# Fitting a nanobody to a SnoaL-like domain

The surface this nanobody covers is a patch of loops and strands, edged by short stretches of helix, on a SnoaL-like domain-containing protein from Actinomycetes.

Target sequence: MTGDEEQIWAAVRDMYDAYLAADTARIDRHILPEATIWDSERPGLAHGLAALDAIRAQRPPRDQGPQAIAIHVYRPVLDVIGDVAVARHVFAVRYAGDAHPAGVVRNTGVWRRTGGGWRLAHNHEDALPAATAAAYLDTLVAEEPKTAK

Starting nanobody: QVQLQESGGGLVQAGGSLRLSCAASERLFNFAAMGWFRQGPGKEREFAAAILLFNGSTYYADSVKGRFTISRDNDKNTVYLQMNSLKPDDTAVYYCAAKRVIFGGGYFGSEYYNYWGQGTQVTVSS

Co-folded model of the target and the binder:
């Protein structure tokens, strides 16, 4: 794994750890202020961190919504093309009350090399329908060693 | 394991009313949404109504708008479907469904719901 690959995948994991900790400032340190986002919760393209904050404001209070307790990353693929990288992975979210993850999302991130490291310039979340997610998850778990929660 | 149990189905004359209930085995706030789907004789399962549980927003199929009302009682972990002005075309097995995840925004397709009840029969006679 190259230094670029290590940095990008560490940023992806840190963003998910920050999400589970409800630490949006920690998430946003990995994101360019002008980044664009197709968030799985909205049909439209979000322009910049202010638009992302608007999406977040529509989420339930922490104690009045689904309780995400783990995020697992599968099938990482990275292409580095000069100062641009395309990172793809699948993430699966397990919630309190569930024995197995209930949400599976295909993710494409476009990253840009900056002076301080790689930053996310564009992110696309494509949430799988529940039936497809359940079937696909079985193939992912069967092929991977157990990872951190 | 999440369990959903429907009740309140039965036989009713056209123009009549019926209220379906769906009791969940955990807090409603632990789900992103709950909804009702129905399957008429020889038809595919179709969306009827949904409620977003954190803010109470509701959505309805065009065929039931103005006649059906989805509601909830958080203290009883129960979602209701009040069905008024019933027509013979409303005859179907009605299924309660719950969606765990917030993301995706898909509320109208049965493929987006993680958990399902066994269904309750509603029959509307002419």
């Amino acid at each position: 794994m190259t230094g670029d690959e290590e940095q990008i995948w560490a940023a992806v994991r840190d963003m998910y750890d920050a999400y589970l900790a409800a630490d949006t400032a920690r998430i946003d340190r990995h994101i360019l202020p002008e980044a664009t986002i197709w968030d799985s919760e909205r049909p439209g393209l979000a322009h910049g961190l202010a638009a992302l904050d608007a999406i977040r404001a529509q989420r339930p209070p922490r104690d009045q919504g689904p309780q995400a307790i783990a995020i697992h990353v599968y099938r990482p693929v990275l292409d580095v093309i000069g100062d641009v990288a395309v990172a793809r992975h699948v993430f699966a979210v397990r919630y309190a009350g569930d024995a197995h993850p209930a949400g599976v999302v295909r993710n494409t991130g476009v990253w840009r090399r900056t002076g301080g490291g790689w930053r996310l310039a564009h992110n696309h979340e494509d949430a799988l329908p529940a039936a497809t997610a359940a079937a696909y998850l079985d193939t992912l778990v069967a092929e991977e060693p157990k990872t951190a929660k | 394991q999440v369990q959903l149990q429907e009740s309140g189905g039965g036989l009713v004359q056209a123009g009549g009313s019926l209220r379906l209930s769906c009791a969940a085995s955990e807090r409603l706030f632990n789900f992103a949404a709950m909804g009702w789907f129905r399957q008429g004789p020889g038809k595919e399962r179709e969306f009827a109504a949904a409620i977003l549980l954190f803010n109470g927003s509701t959505y309805y199929a065009d065929s039931v708008k103005g006649r059906f009302t989805i509601s909830r009682d958080n203290d009883k972990n129960t979602v209701y479907l009040q069905m008024n002005s019933l027509k013979p075309d409303d005859t179907a097995v009605y299924y309660c469904a719950a969606k765990r995840v917030i993301f995706g925004g898909g509320y109208f397709g049965s493929e987006y719901y993680n958990y399902w009840g066994q269904g309750t029969q509603v029959t509307v006679s002419s």

Numbering runs sequentially along each chain and follows no antibody scheme. Every structure and change in binding here is computed rather than measured.

## 1. R100W and V101F

In the binder's CDR3, R100 and V101 both lie against target Y95 and A102, and R100 forms a salt bridge with target D98. Is predicted binding stronger or weaker with R100W and V101F?

Much weaker, and no reliable pose emerges. Lost charge pairing or crowding by two large rings could be responsible.

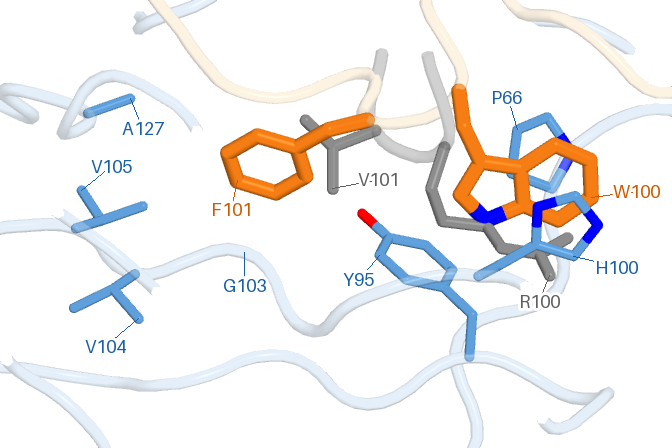
R100W and V101F near target Y95, G103 and V105, with old side chains gray, new ones orange and target residues blue. Each close-up shows one of several predicted models, with close polar atoms joined by dashes; a bond that most other predictions lack is treated as absent in the text.

## 2. F54L

F54, in CDR2, rests on target P60. How does F54L rate for predicted binding?

Neutral, most likely, so F54 stays. Leucine touches target P60 and G65, while binder E111 stops packing on target P129. A nonpolar side chain seems sufficient here, ring or not.

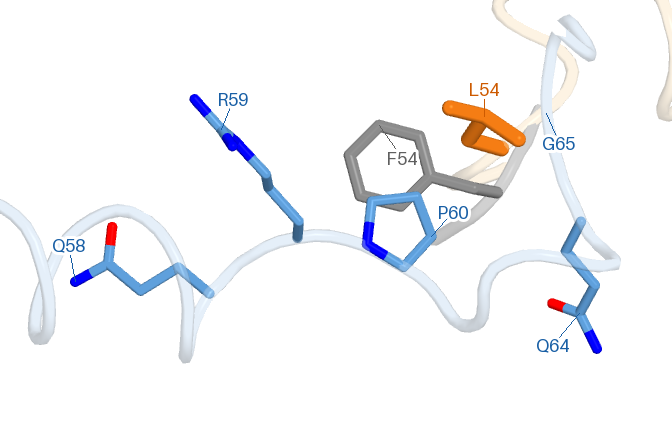
F54L beside target R59, P60 and G65.

## 3. V101E and I102W

Binder V101 meets target Y95 and A102, while binder I102 meets target E41, P60 and P66. Is predicted binding preserved with V101E and I102W?

No, it falls sharply, leaving no trustworthy pose. A charge may be costly against this nonpolar patch, or tryptophan may be too bulky.

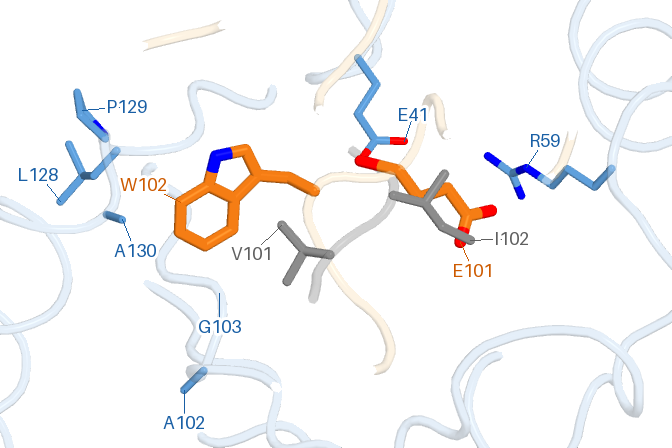
V101E and I102W with target E41, R59 and A102.

## 4. Y113R

Y113, in CDR3, only grazes target A130. Does Y113R undermine the predicted binding of the best design so far?

Yes, severely, and the model cannot place the binder with confidence. So faint a contact does not explain this; perhaps the tyrosine supports CDR3's shape.

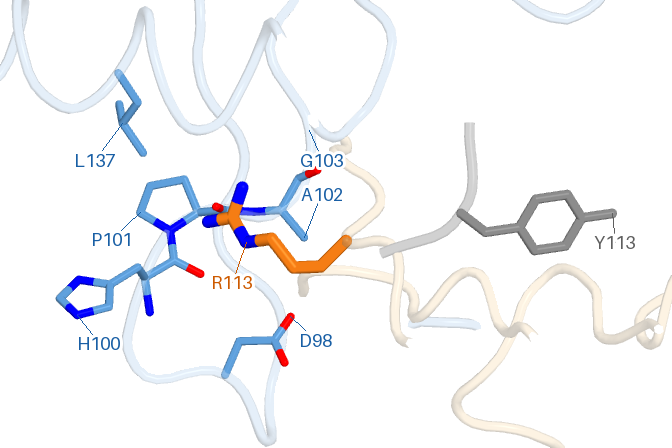
Y113R, overlaid on the earlier design's pose, near target D98, H100 and A102.

## 5. F29K and R100G

F29, in CDR1, lies against target Q64 and forms a backbone hydrogen bond with target G65. Binder R100 contacts target Y95, D98 and A102. Do F29K and R100G make predicted binding stronger or weaker?

Far weaker, with no dependable pose. Glycine can supply neither arginine's salt bridge nor its packing, though lysine may share the blame.

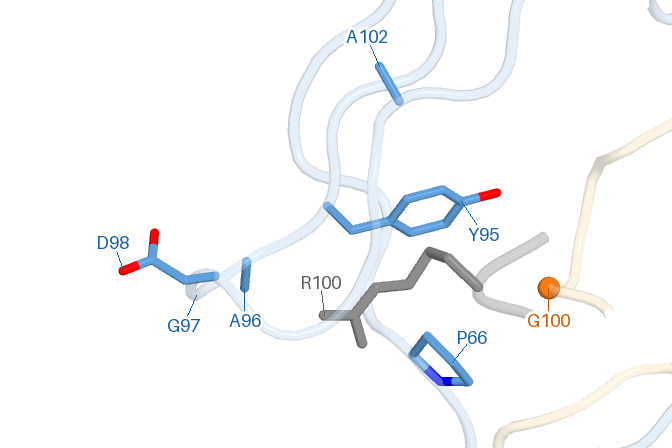
R100G with target Y95, D98 and A102.

## 6. G104Y

Binder G104, in CDR3, brushes target S40 and A127. How would you rate G104Y for predicted binding?

Beneficial, most likely, and this becomes the best design so far. Y104 forms a backbone hydrogen bond with target S40 and packs against E41, R42 and P43. The ring appears to cover a stretch of target loop that glycine cannot reach.

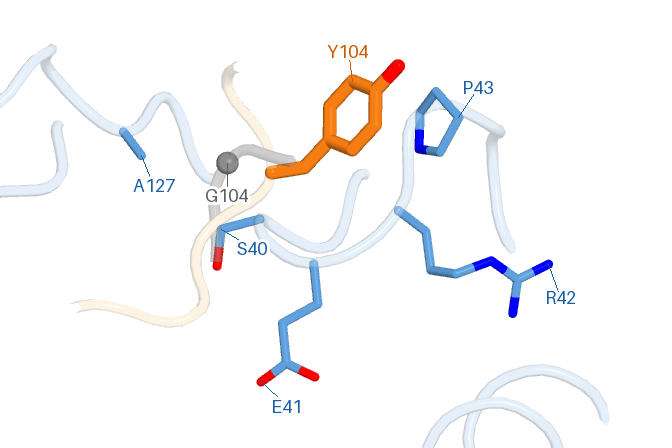
G104Y beside target S40, E41, R42 and P43.

## 7. E26L

E26, in CDR1, makes only glancing contact with target A96 and G97. With Y104 carried forward, does predicted binding survive E26L?

No, it is greatly reduced, and the pose becomes uncertain. The contacts offer little explanation, though this edge position may prefer a polar residue.

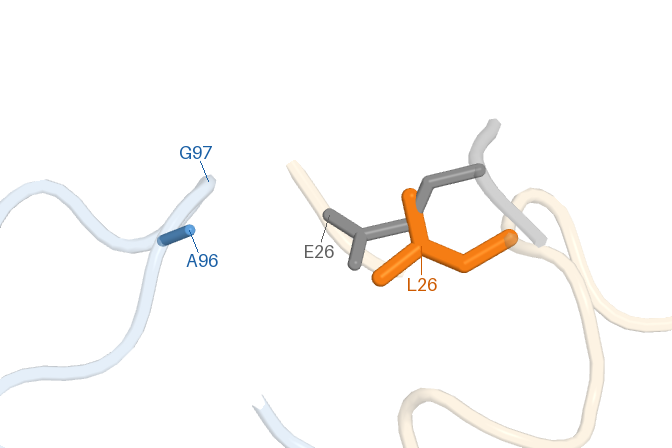
E26L near target A96 and G97.

## 8. V101G and Y104G

Binder V101 sits against target Y95 and A102, and binder Y104 lies along target S40 to P43. Do V101G and Y104G undercut the modelled binding?

Yes, badly, and no convincing pose remains. This variant is simply the starting design plus V101G. Since the start does hold a pose, the valine's packing probably matters in its own right.

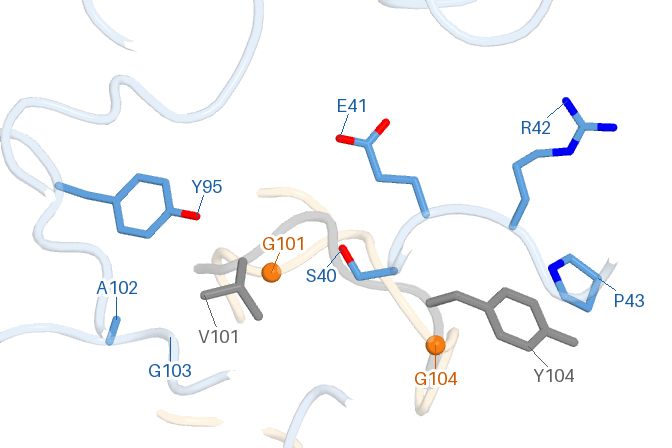
V101G and Y104G, overlaid on the earlier design's pose, with target S40 to P43, Y95 and A102.

## 9. F29L and Y115F

Binder F29 engages target Q64 and G65, while Y115, in CDR3, hydrogen-bonds to target D98. Should we expect stronger or weaker binding from F29L with Y115F?

Weaker. L29 still touches Q64 but lacks the backbone bond to G65, and F115, having no hydroxyl, merely rests on D98. Binder F103 also loses target S40. Either missing hydrogen bond could contribute.

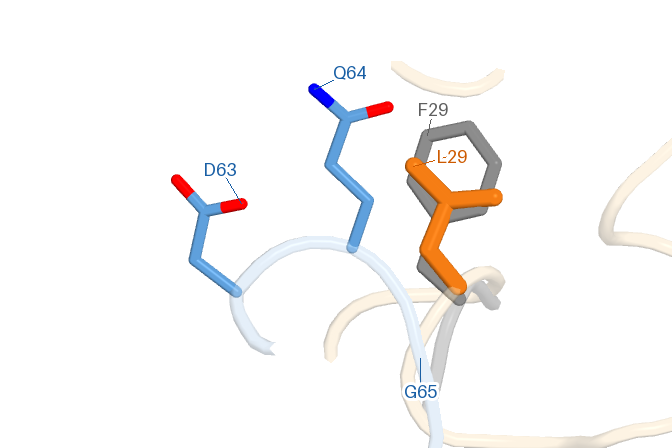
F29L beside target D63, Q64 and G65.

## 10. Y115L

Y115L alone replaces the binder tyrosine that bonds to target D98. How does it rate for predicted binding?

Very harmful, most likely. Leucine scarcely reaches D98. Given the milder loss in the phenylalanine variant, the ring probably helps as well as the hydroxyl.

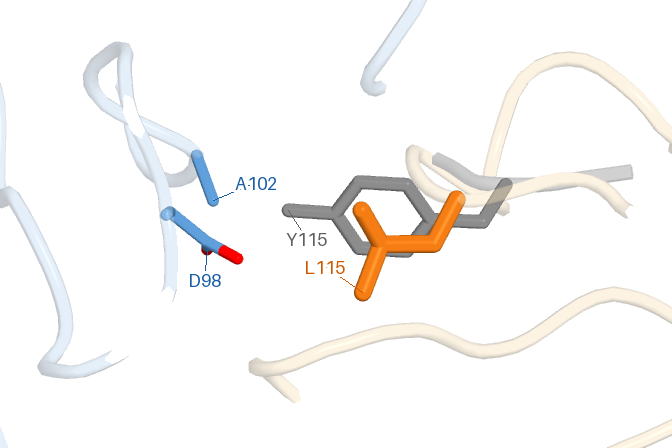
Y115L with target D98 and A102.

## 11. F29K and F103Y

Binder F29 meets target Q64 and G65, and binder F103 nestles against target S40, G103, V105 and A127. Is predicted binding preserved with F29K and F103Y?

No, it is reduced. K29 keeps Q64, loses G65 and bonds to the backbone of target D63, which binder R27 lets go. Y103 keeps only A127 and adds a hydrogen bond to the backbone of target L128. The new polar contacts apparently do not repay those lost, though the two mutations cannot be separated.

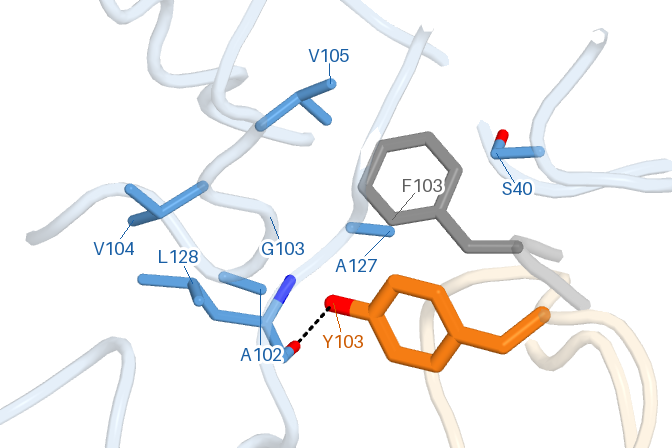
F103Y with target S40, V105, A127 and L128.

## 12. E111Y and Y112L

In CDR3, E111 and Y112 both press on target P129, and E111 forms backbone hydrogen bonds with target A130 and A131. Do E111Y and Y112L undermine the modelled binding?

Yes, heavily, with no credible pose. Proline often pairs well with aromatic rings, so losing Y112 may hurt, or the larger residue at 111 may disturb the backbone bonds.

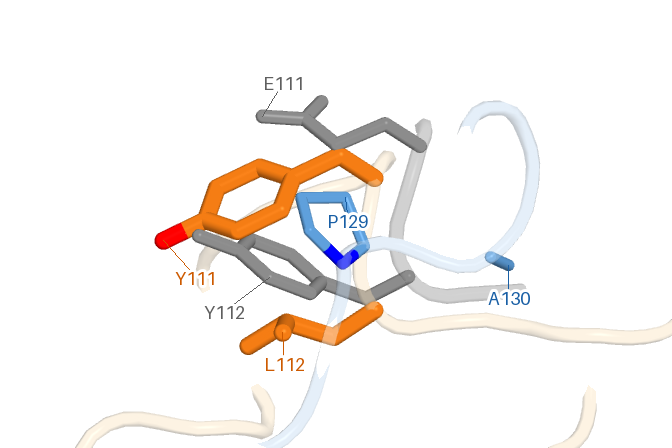
E111Y and Y112L beside target P129 and A130.

## 13. N30G and S57I

N30, in CDR1, skims target G65, P66 and Q67, while S57, in CDR2, has no steady target contact. Is predicted binding stronger or weaker with N30G and S57I?

Stronger, and both carry forward in the best design so far. G30 only skims G65 and P66, and I57 still makes no lasting contact. Elsewhere, binder F54 gains target P61, and binder R100 adds packing on target D98. The benefit may come indirectly, through loop shape, and neither mutation can take sole credit.

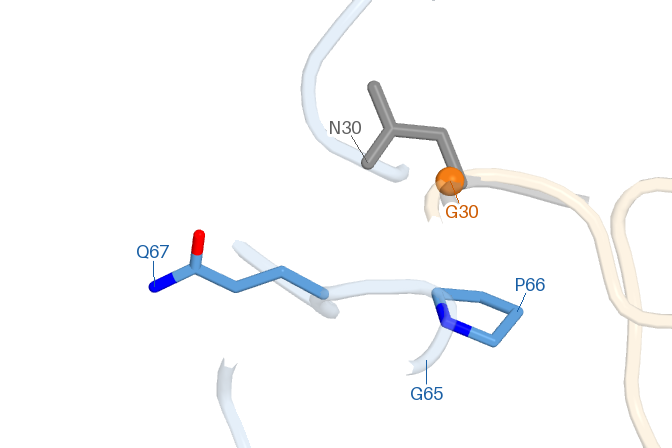
N30G near target G65, P66 and Q67.

## 14. F31I

F31, in CDR1, lightly touches target P66. How would you rate F31I for predicted binding?

Very harmful, most likely, and the binder's placement becomes unreliable. That light contact cannot account for it; the ring may brace the binder's own loops.

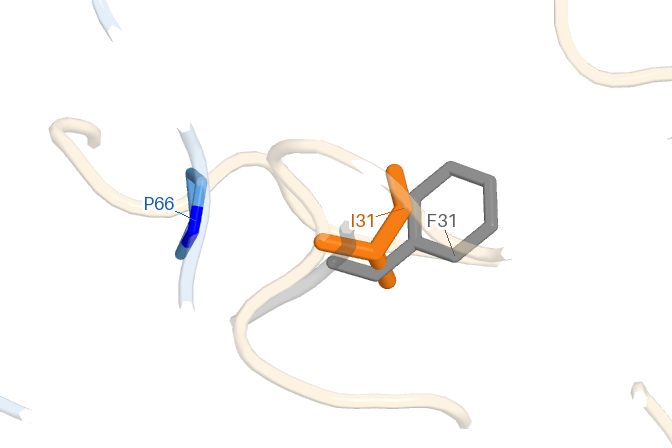
F31I, overlaid on the earlier design's pose, near target P66.

## 15. Y113F

Binder Y113 hardly touches target A130, and Y113F removes only its hydroxyl. Does predicted binding hold up?

No, it drops. F113 still grazes A130. Binder Y104 gains a hydrogen bond to the backbone of target A127 but loses E41 and R42, and binder I102 loses target P66. With arginine faring worse still, both ring and hydroxyl may help position CDR3.

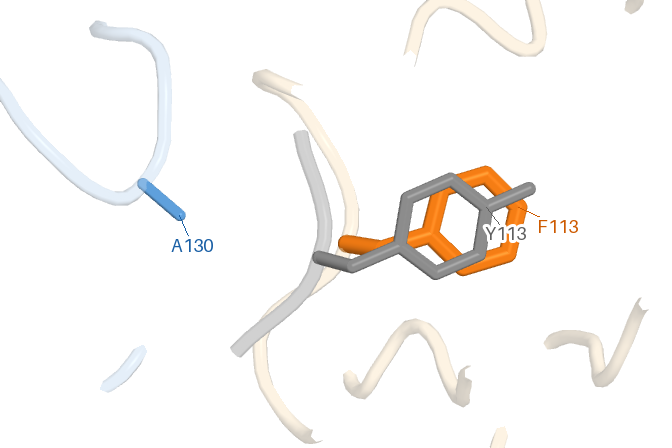
Y113F beside target A130.

## 16. F103K

Binder F103 covers target S40, G103, V105 and A127. Does F103K undercut the predicted binding of the best design so far?

Yes, greatly, and the pose shifts. K103 lies against target Y19, and its backbone bonds to target E41. Binder R100, V101 and I102 lose packing on target D98, A102 and P66, respectively. This largely nonpolar site seems to suit a plain ring better than a charge.

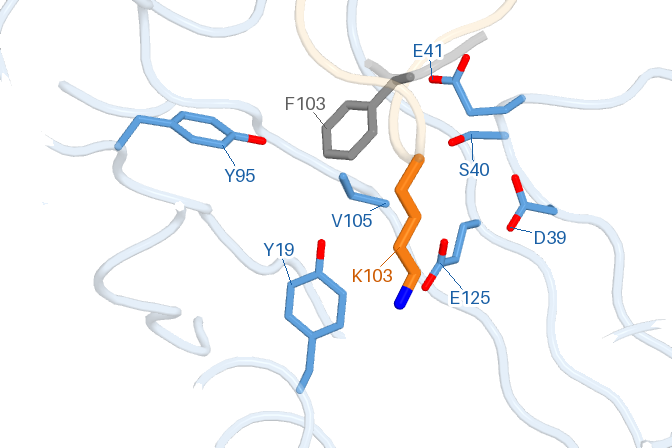
F103K with target Y19, S40, E41 and V105.

## What this target wants

The best design overall carries N30G, S57I and G104Y. Its predicted binding is far better than the start's, with moderate confidence in the modelled interface.

Final nanobody: QVQLQESGGGLVQAGGSLRLSCAASERLFGFAAMGWFRQGPGKEREFAAAILLFNGITYYADSVKGRFTISRDNDKNTVYLQMNSLKPDDTAVYYCAAKRVIFYGGYFGSEYYNYWGQGTQVTVSS

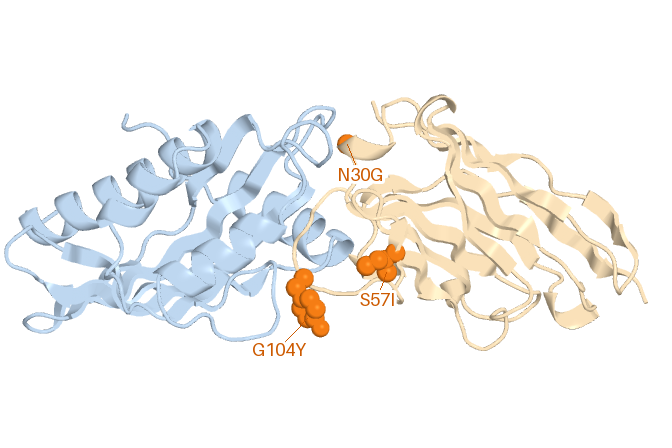
The final complex, with the target pale blue, the binder pale orange and side chains that differ from the start as orange spheres.

The predictions favor an interface carried by CDR3. They support phenylalanine at binder position 103 against target V105 and A127, and tyrosine at 104 along target S40 to P43. Target D98 appears to want polar partners, namely arginine at 100 and tyrosine at 115, while target Y95 and A102 suit a compact nonpolar side chain at 101.

Binder I102 against target E41 and P66, F29 against Q64 and G65, and E111 and Y112 against P129 look worth keeping, although each is changed only in pairs. Binder position 54 accepts phenylalanine or leucine, and G30 and I57 are favored together.

The predictions argue against a charge at 103, against stripping tyrosine from 113 or 115, and against treating lightly touching residues such as binder E26 and F31 as free to change.